Researcher: The target site is awkward. Strands and a helix offer greasy side chains, but lysines and an arginine stand among them, with a few acids close by. A binder has to cover the grease without leaving those charges unanswered. The target is translation initiation factor IF-3, from an unclassified member of Candidatus Dependentiae, and the binder is a 65-residue minibinder.
Target sequence: MIGRQKKDVPLSNEKIKFDKVQLITENGENRGVISRRDALTAAQEARLDLVIISEQGAEGVPVAKLVDLGKLQYERKKQTTEAKKKQHVVQVKELKFRPKIAEHDLLTKANQAVRFLLEGKHVKVTLVFRGREAAMREEQGGLLFERFLKALSAADFGGKTVAVESESKADSLWSRIYLLKK
Starting binder: GEIDEEEASKFLKEAEKALDKMEAVGPDSDKFNYYYFEAFIFLYELSVNDDIEYLLDRLAKILTQ

This is the structural model for those sequences.
């Protein structure tokens, strides 16, 4: 089976396979539940795209809206470009661990992190605590981060050193972002 | 393209703010479509990441009320 994209592009136009949708026009008018065919025809006549907003909708009928995806993508790019002018555009790779990760698996993930750091990427390490594990977060998380940093530090980064860019703690998650510094 | 977790968290907060404003002003306000546009832009940016269905469902409920 050919894998479709995991997400994440909104279902639009001919990719929509629902028999009926609740149609919202470009101006926000709710035209009620209509057939897929009539919704696609409405989009074509308006020279817009038909986009699924929610597959579940109120009453179990998917909700679709007429939008100009090209305009949306242009405005999105403009907004995100302006926000990113103040930030480095750096790829961040995330590695997730459970507190009871075996040493071999920890070293495998550390080696992956080394490769990402050498490629100029940042590495986000996220410890995930479930159920009773959350009560031991401070002790077990600290030890795991120490083990991980020790494994990273065994690598040769050509005079650069591993540093923590940021840290985030929540009840069930503890994350650090690592990078290389001179 | 893909966005990192920090950007995703920011866009989630902005999307939630826009949804709050949509509900506050109501569909008869001239600003309703502005807040819809903001909400959808941030949600569409997030569509390449996981876990936004509850916000899309909330937006759909606001639009169909």
């Amino acid at each position: 089976m050919i894998g479709r994209q995991k997400k994440d592009v909104p279902l639009s136009n001919e990719k929509i396979k629902f028999d009926k949708v609740q149609l919202i026009t470009e101006n926000g008018e709710n035209r009620g539940v209509i057939s897929r065919r009539d919704a696609l025809t409405a989009a074509q006549e308006a020279r817009l795209d038909l986009v699924i907003i929610s597959e579940q909708g109120a009453e179990g009928v998917p909700v679709a809206k007429l939008v100009d995806l090209g305009k949306l993508q242009y405005e999105r790019k403009k907004q995100t470009t302006e926000a990113k002018k103040k930030q480095h555009v750096v790829q961040v790779k995330e590695l997730k661990f459970r507190p009871k990760i075996a040493e071999h698996d920890l070293l495998t993930k550390a080696n992956q992190a080394v490769r990402f750091l050498l490629e100029g990427k940042h590495v986000k390490v996220t410890l995930v605590f479930r159920g009773r594990e959350a009560a031991m977060r401070e002790e077990q998380g600290g030890l795991l981060f120490e083990r991980f940093l020790k494994a990273l530090s065994a690598a040769d980064f050509g005079g650069k050193t591993v540093a923590v860019e940021s840290e985030s703690k929540a009840d069930s998650l503890w994350s650090r972002i690592y990078l290389l510094k001179k | 393209g893909e966005i990192d977790e920090e950007e995703a968290s920011k866009f989630l907060k902005e999307a939630e703010k826009a949804l709050d404003k949509m509900e506050a002003v109501g569909p008869d306000s001239d600003k309703f479509n502005y807040y819809y546009f903001e909400a959808f832009i941030f949600l569409y940016e997030l569509s390449v990441n996981d876990d936004i269905e509850y916000l899309l469902d909330r937006l759909a409920k606001i639009l169909t009320q």
How does the starting binder meet this surface?

Modeller: Mostly through its second helix. Binder Phe40 lies on the target's Ile53 and Leu72, Ile41 and Tyr44 reach Leu72 and Arg76, and Glu45 pairs with Arg76. The third helix adds Leu59 against Ile53 and Ala60 against Val63. All of this, structures and effects alike, is what a prediction model expects rather than anything measured, and real binding may differ.

Researcher: Take Phe37Glu/Tyr44Leu first. Phe37 only grazes the target's Leu72, while Tyr44 packs against Pro10, Leu72 and Arg76. What happens?

Modeller: The variant is predicted to improve binding, so both substitutions are carried forward. Glu37 now forms a salt bridge with the target's Lys71 and rests on Leu72; Leu44 keeps Pro10 and Arg76. The new pairing of opposite charges probably helps, though the two changes can't be separated here.

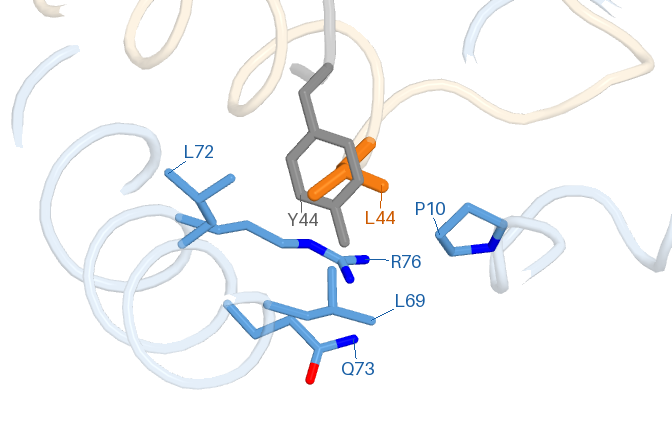
Tyr44Leu on the binder, with the old side chain in gray, the new one in orange and the target's Pro10, Leu69, Leu72, Gln73 and Arg76 in blue. Throughout, dashed lines are the polar contacts of just the one model drawn; the text counts only contacts that most of the models share.

Researcher: Next, Phe11Tyr/Val48Tyr. In the first helix, Phe11 packs on the target's Thr80; in the loop after the second helix, Val48 sits on Lys7.

Modeller: Predicted binding is essentially unchanged, and the incumbent stays. Tyr11 makes only slight contact with Thr80, while Tyr48 moves onto the target's Pro10 in a shifted pose. Perhaps the gain at one position offsets the loss at the other, but the pair can't show that.

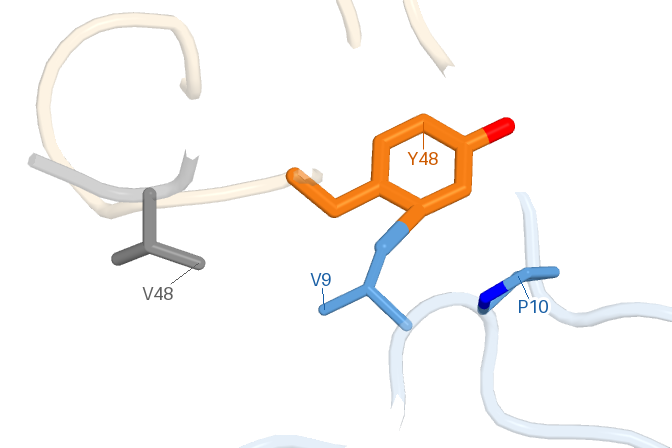
Val48Tyr, with the old binder laid onto the new pose and the target's Val9 and Pro10 drawn.

Researcher: What about a different aromatic there, in Pro27Lys/Val48Phe? Pro27, in the loop between the first two helices, has no steady target contact, and Val48 still sits on the target's Lys7.

Modeller: The modelled interface improves, and both substitutions join the incumbent. Phe48 packs on the target's Pro10, Lys27 lightly touches Gly28, and binder Phe40 gains Leu69. A flat, greasy ring suits a proline, but Tyr48 reached Pro10 too, so that contact alone doesn't explain the result.

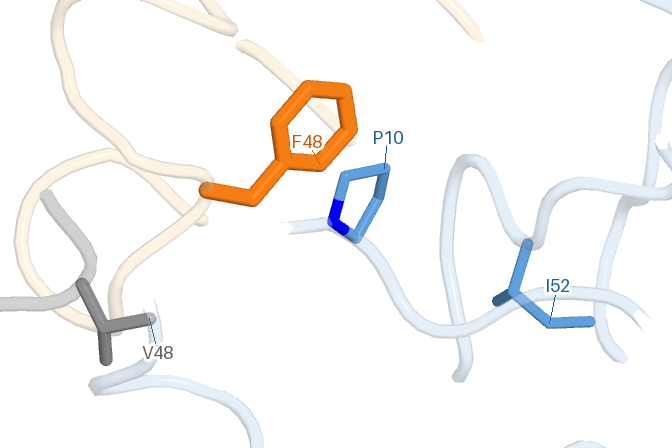
Val48Phe, with the old binder laid onto the new pose and the target's Pro10 and Ile52 drawn.

Researcher: Now Glu6Asp/Ile41Lys. Glu6 touches nothing on the target; Ile41, in the second helix, packs on Leu72 and Arg76. Does a lysine belong there?

Modeller: The modelled interaction gets weaker, so neither change is kept. Lys41 still lies on the target's Leu72 and even gains a salt bridge with Glu75. The likely cost is placing a positive charge near Arg76 where a greasy side chain had been.

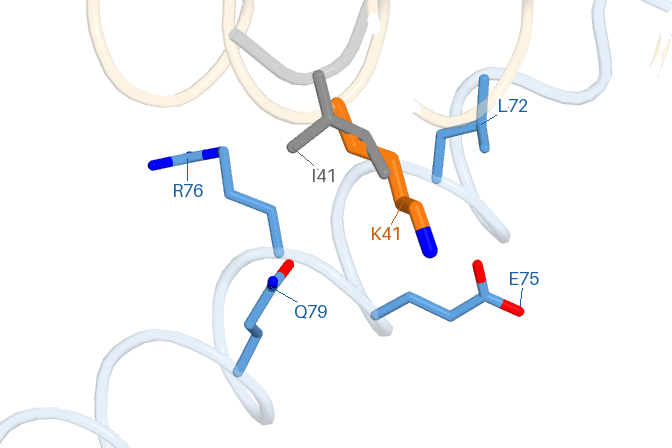
Ile41Lys beside the target's Leu72, Glu75, Arg76 and Gln79.

Researcher: One turn along the same helix, Glu45 packs on the target's Arg76. What does Glu45Lys do by itself?

Modeller: It is predicted to impair binding, and Glu45 remains. Lys45 stays against Arg76 and adds a hydrogen bond to the target's Gln79, so contact isn't what is missing. Two positive side chains now face each other, which probably outweighs the new bond.

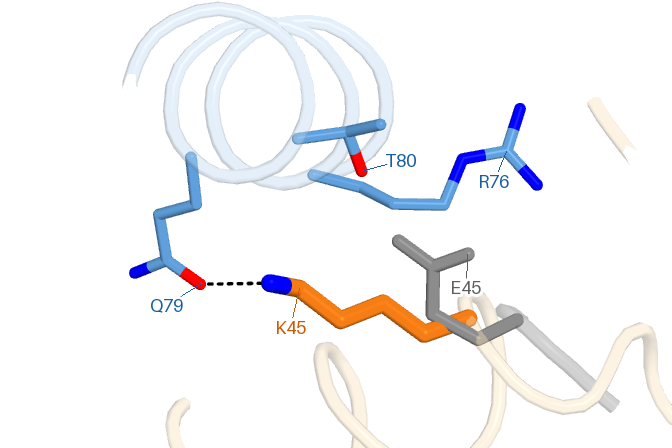
Glu45Lys beside the target's Arg76, Gln79 and Thr80.

Researcher: Consider Glu6Ala/Phe40Gly. Glu6 is again without a target contact, whereas Phe40 is buried among the target's Val51, Ile53, Leu69 and Leu72.

Modeller: Predicted binding is far weaker, and the incumbent stands. The model no longer places the binder with confidence, so there are no new contacts to read. Glycine has no side chain to fill that greasy pocket, which is the likelier cause, given that Glu6 touches nothing.

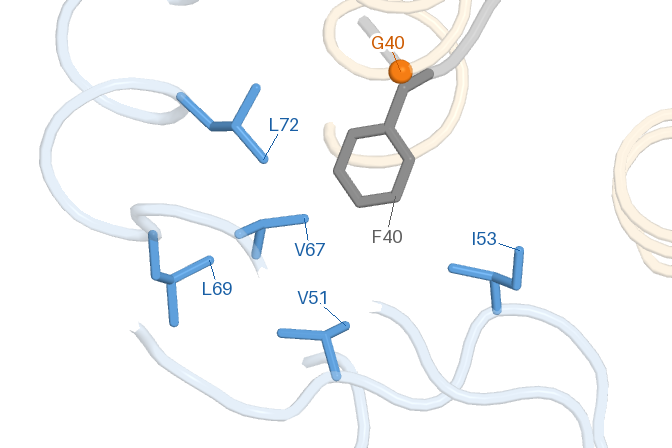
Phe40Gly beside the target's Val51, Ile53, Val67, Leu69 and Leu72.

Researcher: Would a mid-sized side chain do? The variant is Phe40Thr/Ala60Val. Phe40 has the same four neighbours, and Ala60, in the third helix, packs on the target's Val63.

Modeller: The modelled interface deteriorates badly, and neither substitution is adopted. Again the binder has no reliable placement. Threonine is smaller and more polar than phenylalanine, a poor match for this greasy patch, but Ala60Val may share the blame.

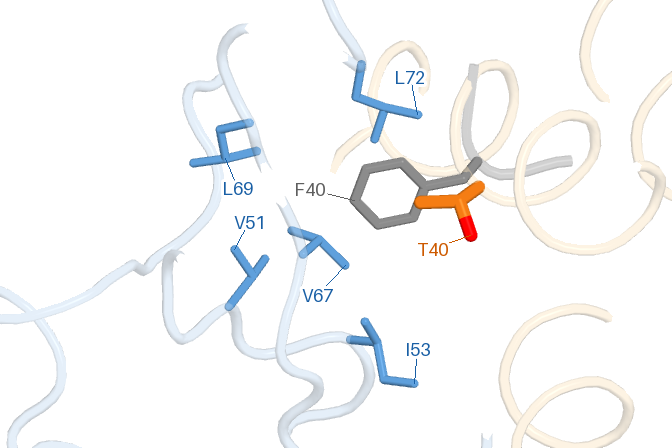
Phe40Thr beside the target's Val51, Ile53, Val67, Leu69 and Leu72.

Researcher: The third helix comes next, with Glu53Lys/Arg58Gln/Thr64Val. Glu53 grazes the target's Gln56 and Arg58 contacts nothing. Thr64 packs on Gln22 and Val63, while its backbone hydrogen-bonds to Asn30.

Modeller: This variant is predicted to improve binding, and all three substitutions are carried forward. Lys53 and Gln58 behave much as their predecessors did, and Val64 keeps every contact Thr64 had, including the backbone bond. A greasier side chain may suit the target's Val63 better, but the contacts don't settle which change matters.

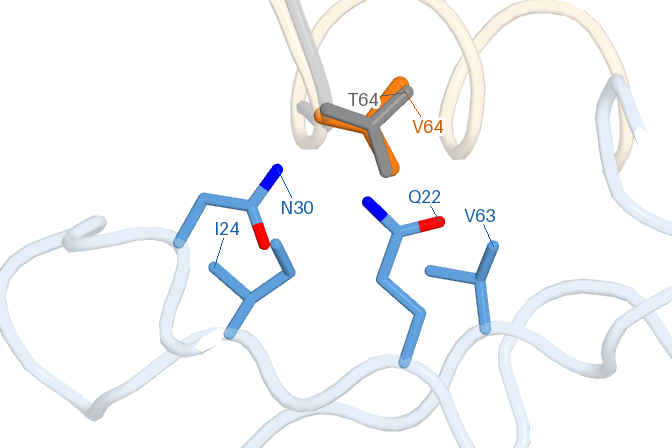
Thr64Val beside the target's Gln22, Ile24, Asn30 and Val63.

Researcher: Leu56 sits near the start of that helix and only brushes the target's Ile53 and Ser54. What does Leu56Arg do alone?

Modeller: Predicted binding is stronger, and Arg56 enters the incumbent. Its side chain hydrogen-bonds to the backbone of the target's Ile53, packs on that residue and forms a salt bridge with Glu55. An acid that had no partner at this position now has one, which probably accounts for the gain.

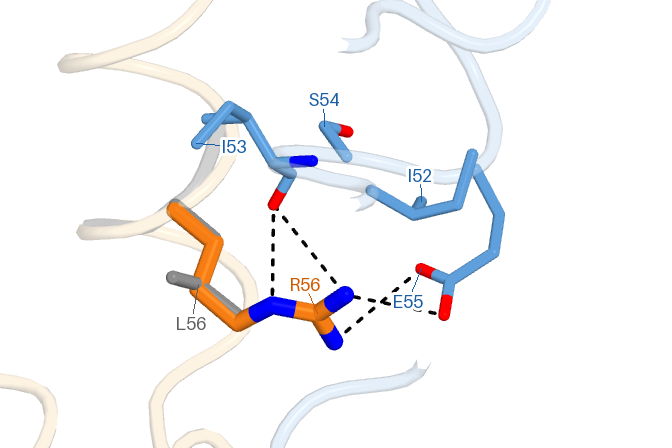
Leu56Arg, with the old binder laid onto the new pose and the target's Ile52, Ile53, Ser54 and Glu55 drawn.

Researcher: Try Lys27Gly/Glu45Tyr/Ala60Trp. The side chain of Lys27 now hydrogen-bonds to the backbone of the target's Gly28. Glu45 packs on Arg76 and bonds to Thr80, and Ala60 lies on Val63.

Modeller: The modelled interaction gets much weaker, and all three are dropped. No trustworthy pose remains to show why. Tryptophan is far bulkier than alanine and tyrosine lacks glutamate's charge, so either could do harm, but the variant doesn't separate them.

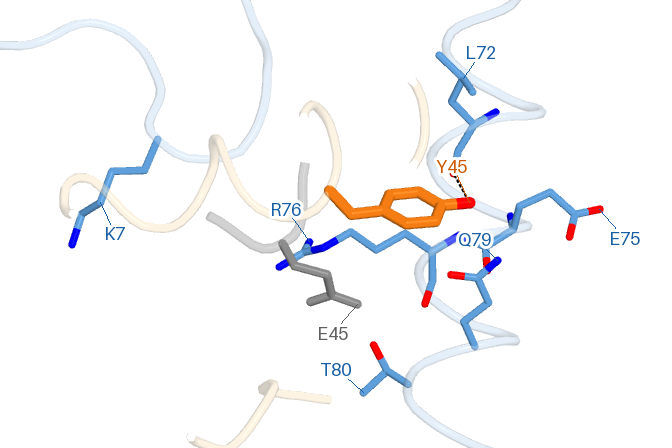
Glu45Tyr beside the target's Lys7, Leu72, Glu75, Arg76, Gln79 and Thr80.

Researcher: And a quiet position: Gly1Ser, at the very start of the chain, where the glycine has no steady contact with the target?

Modeller: No real difference is predicted, so the incumbent is unchanged. Ser1 makes no steady contact either. The pose shifts and binder Phe40 loses its touch on the target's Ile53, yet the prediction holds level, as might be expected for a small change away from the interface.

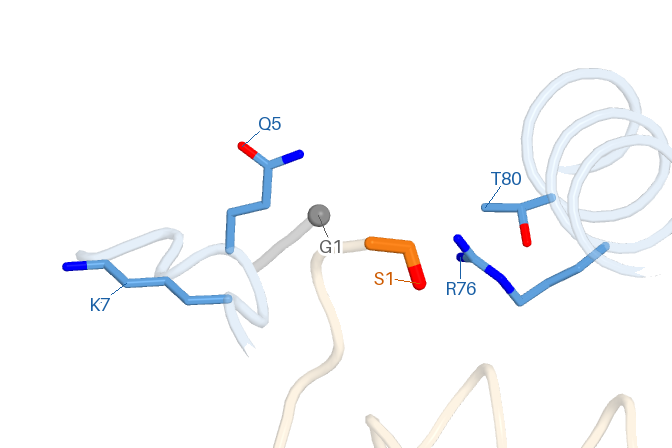
Gly1Ser, with the target's Gln5, Lys7, Arg76 and Thr80 drawn.

Researcher: Back to the loop, with Glu6Asp/Phe48Met. Glu6 touches nothing, and Phe48 packs on the target's Pro10. Can a flexible greasy chain replace the ring?

Modeller: The variant is predicted to impair binding severely, and Phe48 stays. Met48 leaves Pro10 and merely grazes the target's Ile53. As the pose shifts, binder Leu44 loses Leu72 and Arg76, and Arg56 loses Glu55. Losing the aromatic ring is the likelier cause, since residue 6 has no target contact before or after.

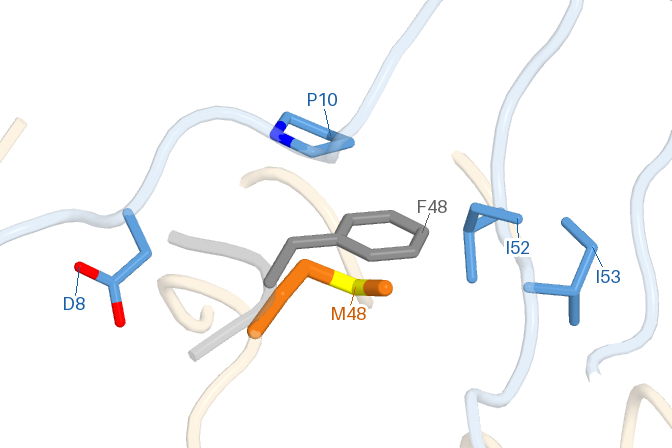
Phe48Met beside the target's Asp8, Pro10, Ile52 and Ile53.

Researcher: Glu45Gln/Arg56Val removes two charges. Glu45 packs on the target's Arg76 and bonds to Thr80; Arg56 holds the backbone of Ile53 and pairs with Glu55.

Modeller: Predicted binding is far weaker, and both charged residues are retained. Gln45 is well connected, with hydrogen bonds to the target's Gln79, Thr80 and the backbone of Arg76. Val56 only packs on Ser54. The extra hydrogen bonds evidently don't compensate in the model, probably because the target's Arg76 and Glu55 each lose an opposite charge.

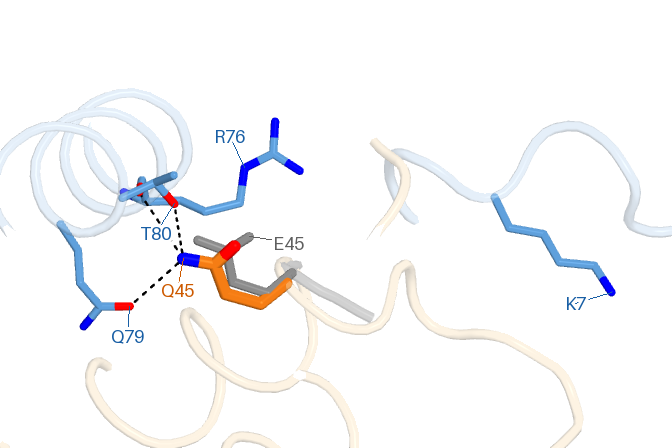
Glu45Gln beside the target's Lys7, Arg76, Gln79 and Thr80.

Researcher: Glu37 pairs with the target's Lys71 and packs on Leu72. What does Glu37Ser do on its own?

Modeller: The modelled interface deteriorates sharply, so Glu37 is kept. Ser37 just brushes the target's Leu72, and the salt bridge to Lys71 is gone. Elsewhere, binder Phe40 loses Val67 and Arg56 loses Glu55. A short, neutral side chain can't answer the lysine's charge, which is the probable root of the drop.

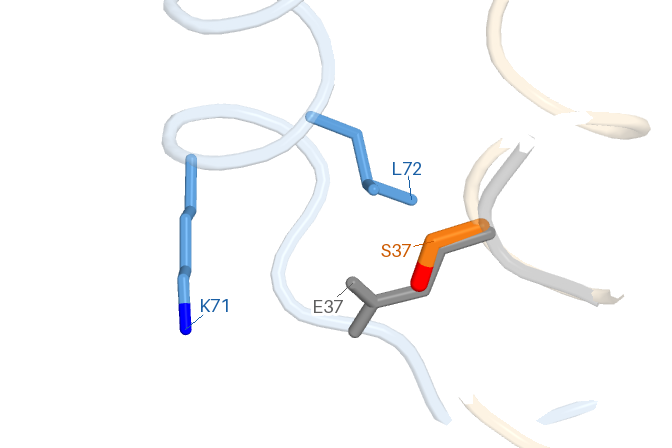
Glu37Ser beside the target's Lys71 and Leu72.

Researcher: Glu6Arg/Leu59Lys puts a charge in the third helix. Glu6 has no target contact; Leu59 packs on the target's Ile53.

Modeller: A large loss is predicted, and the incumbent holds. The model can't settle on a pose, so no replacement contacts can be described. A charged lysine is a poor substitute for leucine against isoleucine, which may be the reason, though Glu6Arg came with it.

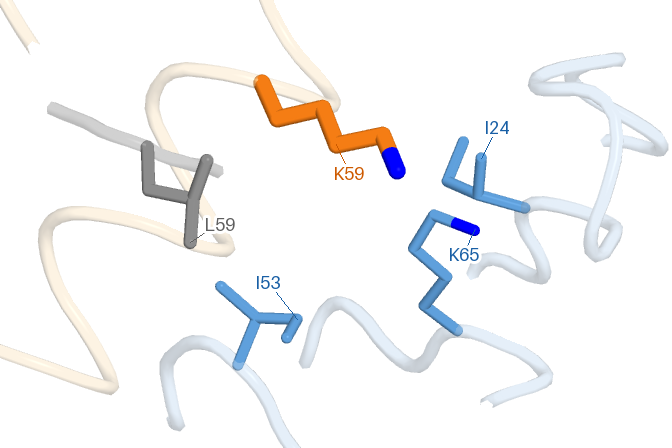
Leu59Lys, with the variant laid onto the earlier design's pose and the target's Ile24, Ile53 and Lys65 drawn.

Researcher: What of Ser47Asp/Asp57Tyr? Ser47, in the loop, packs on the target's Asp8, and Asp57, in the third helix, hydrogen-bonds to Ser54.

Modeller: The modelled interaction becomes far weaker, and neither change is kept. Asp47 moves to the target's Gln5 and Lys7, while Tyr57 touches Ser54 and its neighbours only loosely. Binder Phe40, Glu45 and Phe48 also lose contacts. The missing hydrogen bond to Ser54 may contribute, but the shifted pose blurs the cause.

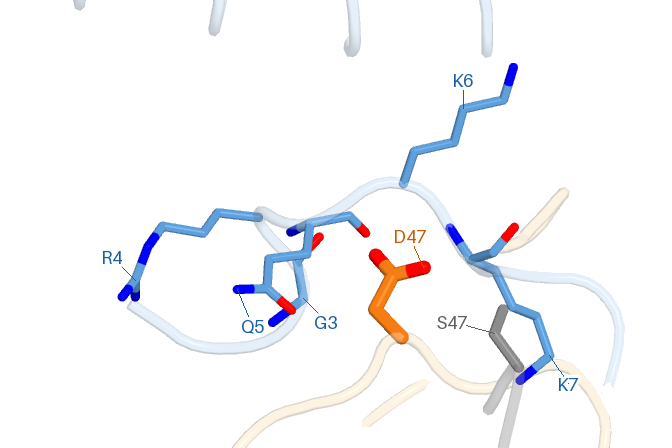
Ser47Asp, with the old binder laid onto the new pose and the target's Gly3, Arg4, Gln5, Lys6 and Lys7 drawn.

Researcher: Then Ala8Arg/Ser47Gly. Ala8, in the first helix, touches nothing on the target, and Ser47 again packs on Asp8.

Modeller: Predicted binding is stronger, and both substitutions are carried forward. Arg8 has no steady target contact, and Gly47 only skims Lys7 and Asp8. Binder Ile41 gains the target's Glu75, while Arg56 gives up its packing on Ile53. These contacts don't explain the improvement.

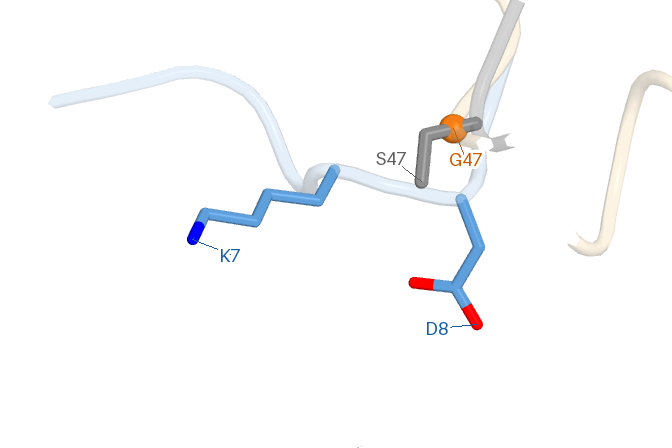
Ser47Gly beside the target's Lys7 and Asp8.

Researcher: Where does that leave the design?

Modeller: That variant is the overall best, and it is predicted to bind far more strongly than the starting binder.
Final binder: GEIDEEERSKFLKEAEKALDKMEAVGKDSDKFNYYYEEAFIFLLELGFNDDIKYLRDQLAKILVQ

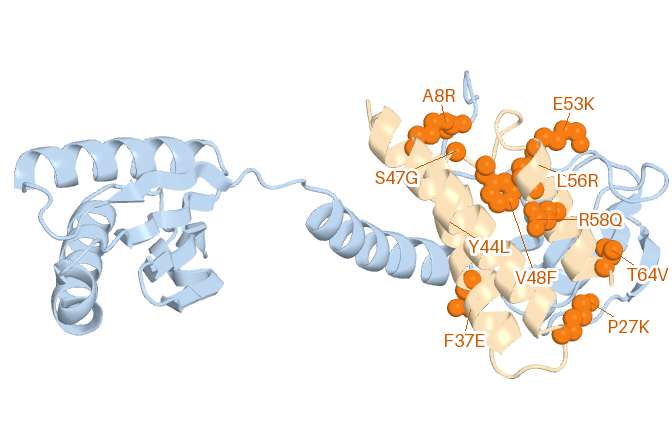
The whole final complex, with the target in pale blue, the binder in pale orange and the side chains that differ from the start as orange spheres.

Researcher: So what does this target want from a binder?

Modeller: The predictions favor a greasy core ringed by matched charges. At the centre, position 40 wants a large aromatic: Phe40 covers the target's Ile53, Val67, Leu69 and Leu72, and both glycine and threonine go with heavy predicted losses. Greasy side chains also seem right at 41, 44 and 59, though the lysines tried at 41 and 59 each came with a second change. Position 48 favors phenylalanine, near Pro10 and Ile53; methionine fares far worse in company, and tyrosine brings no gain.

Researcher: And the charges?

Modeller: Acids belong opposite the target's basic residues: Glu37 for Lys71 and Glu45 for Arg76. The single substitutions Glu37Ser and Glu45Lys make those the clearest cases. Arg56 does the reverse job, meeting Glu55 and the backbone of Ile53. Asp57 probably earns its place through Ser54.

Researcher: What should a designer avoid?

Modeller: Shrinking Phe40, placing a positive charge beside Arg76, or trading a paired charge for a neutral side chain, even one that forms hydrogen bonds. Enlarging Ala60 against Val63 looks risky, though valine and tryptophan were only tried alongside other changes. The gains that include Thr64Val, Ala8Arg and Ser47Gly are less instructive, because the contacts don't show which substitution is responsible.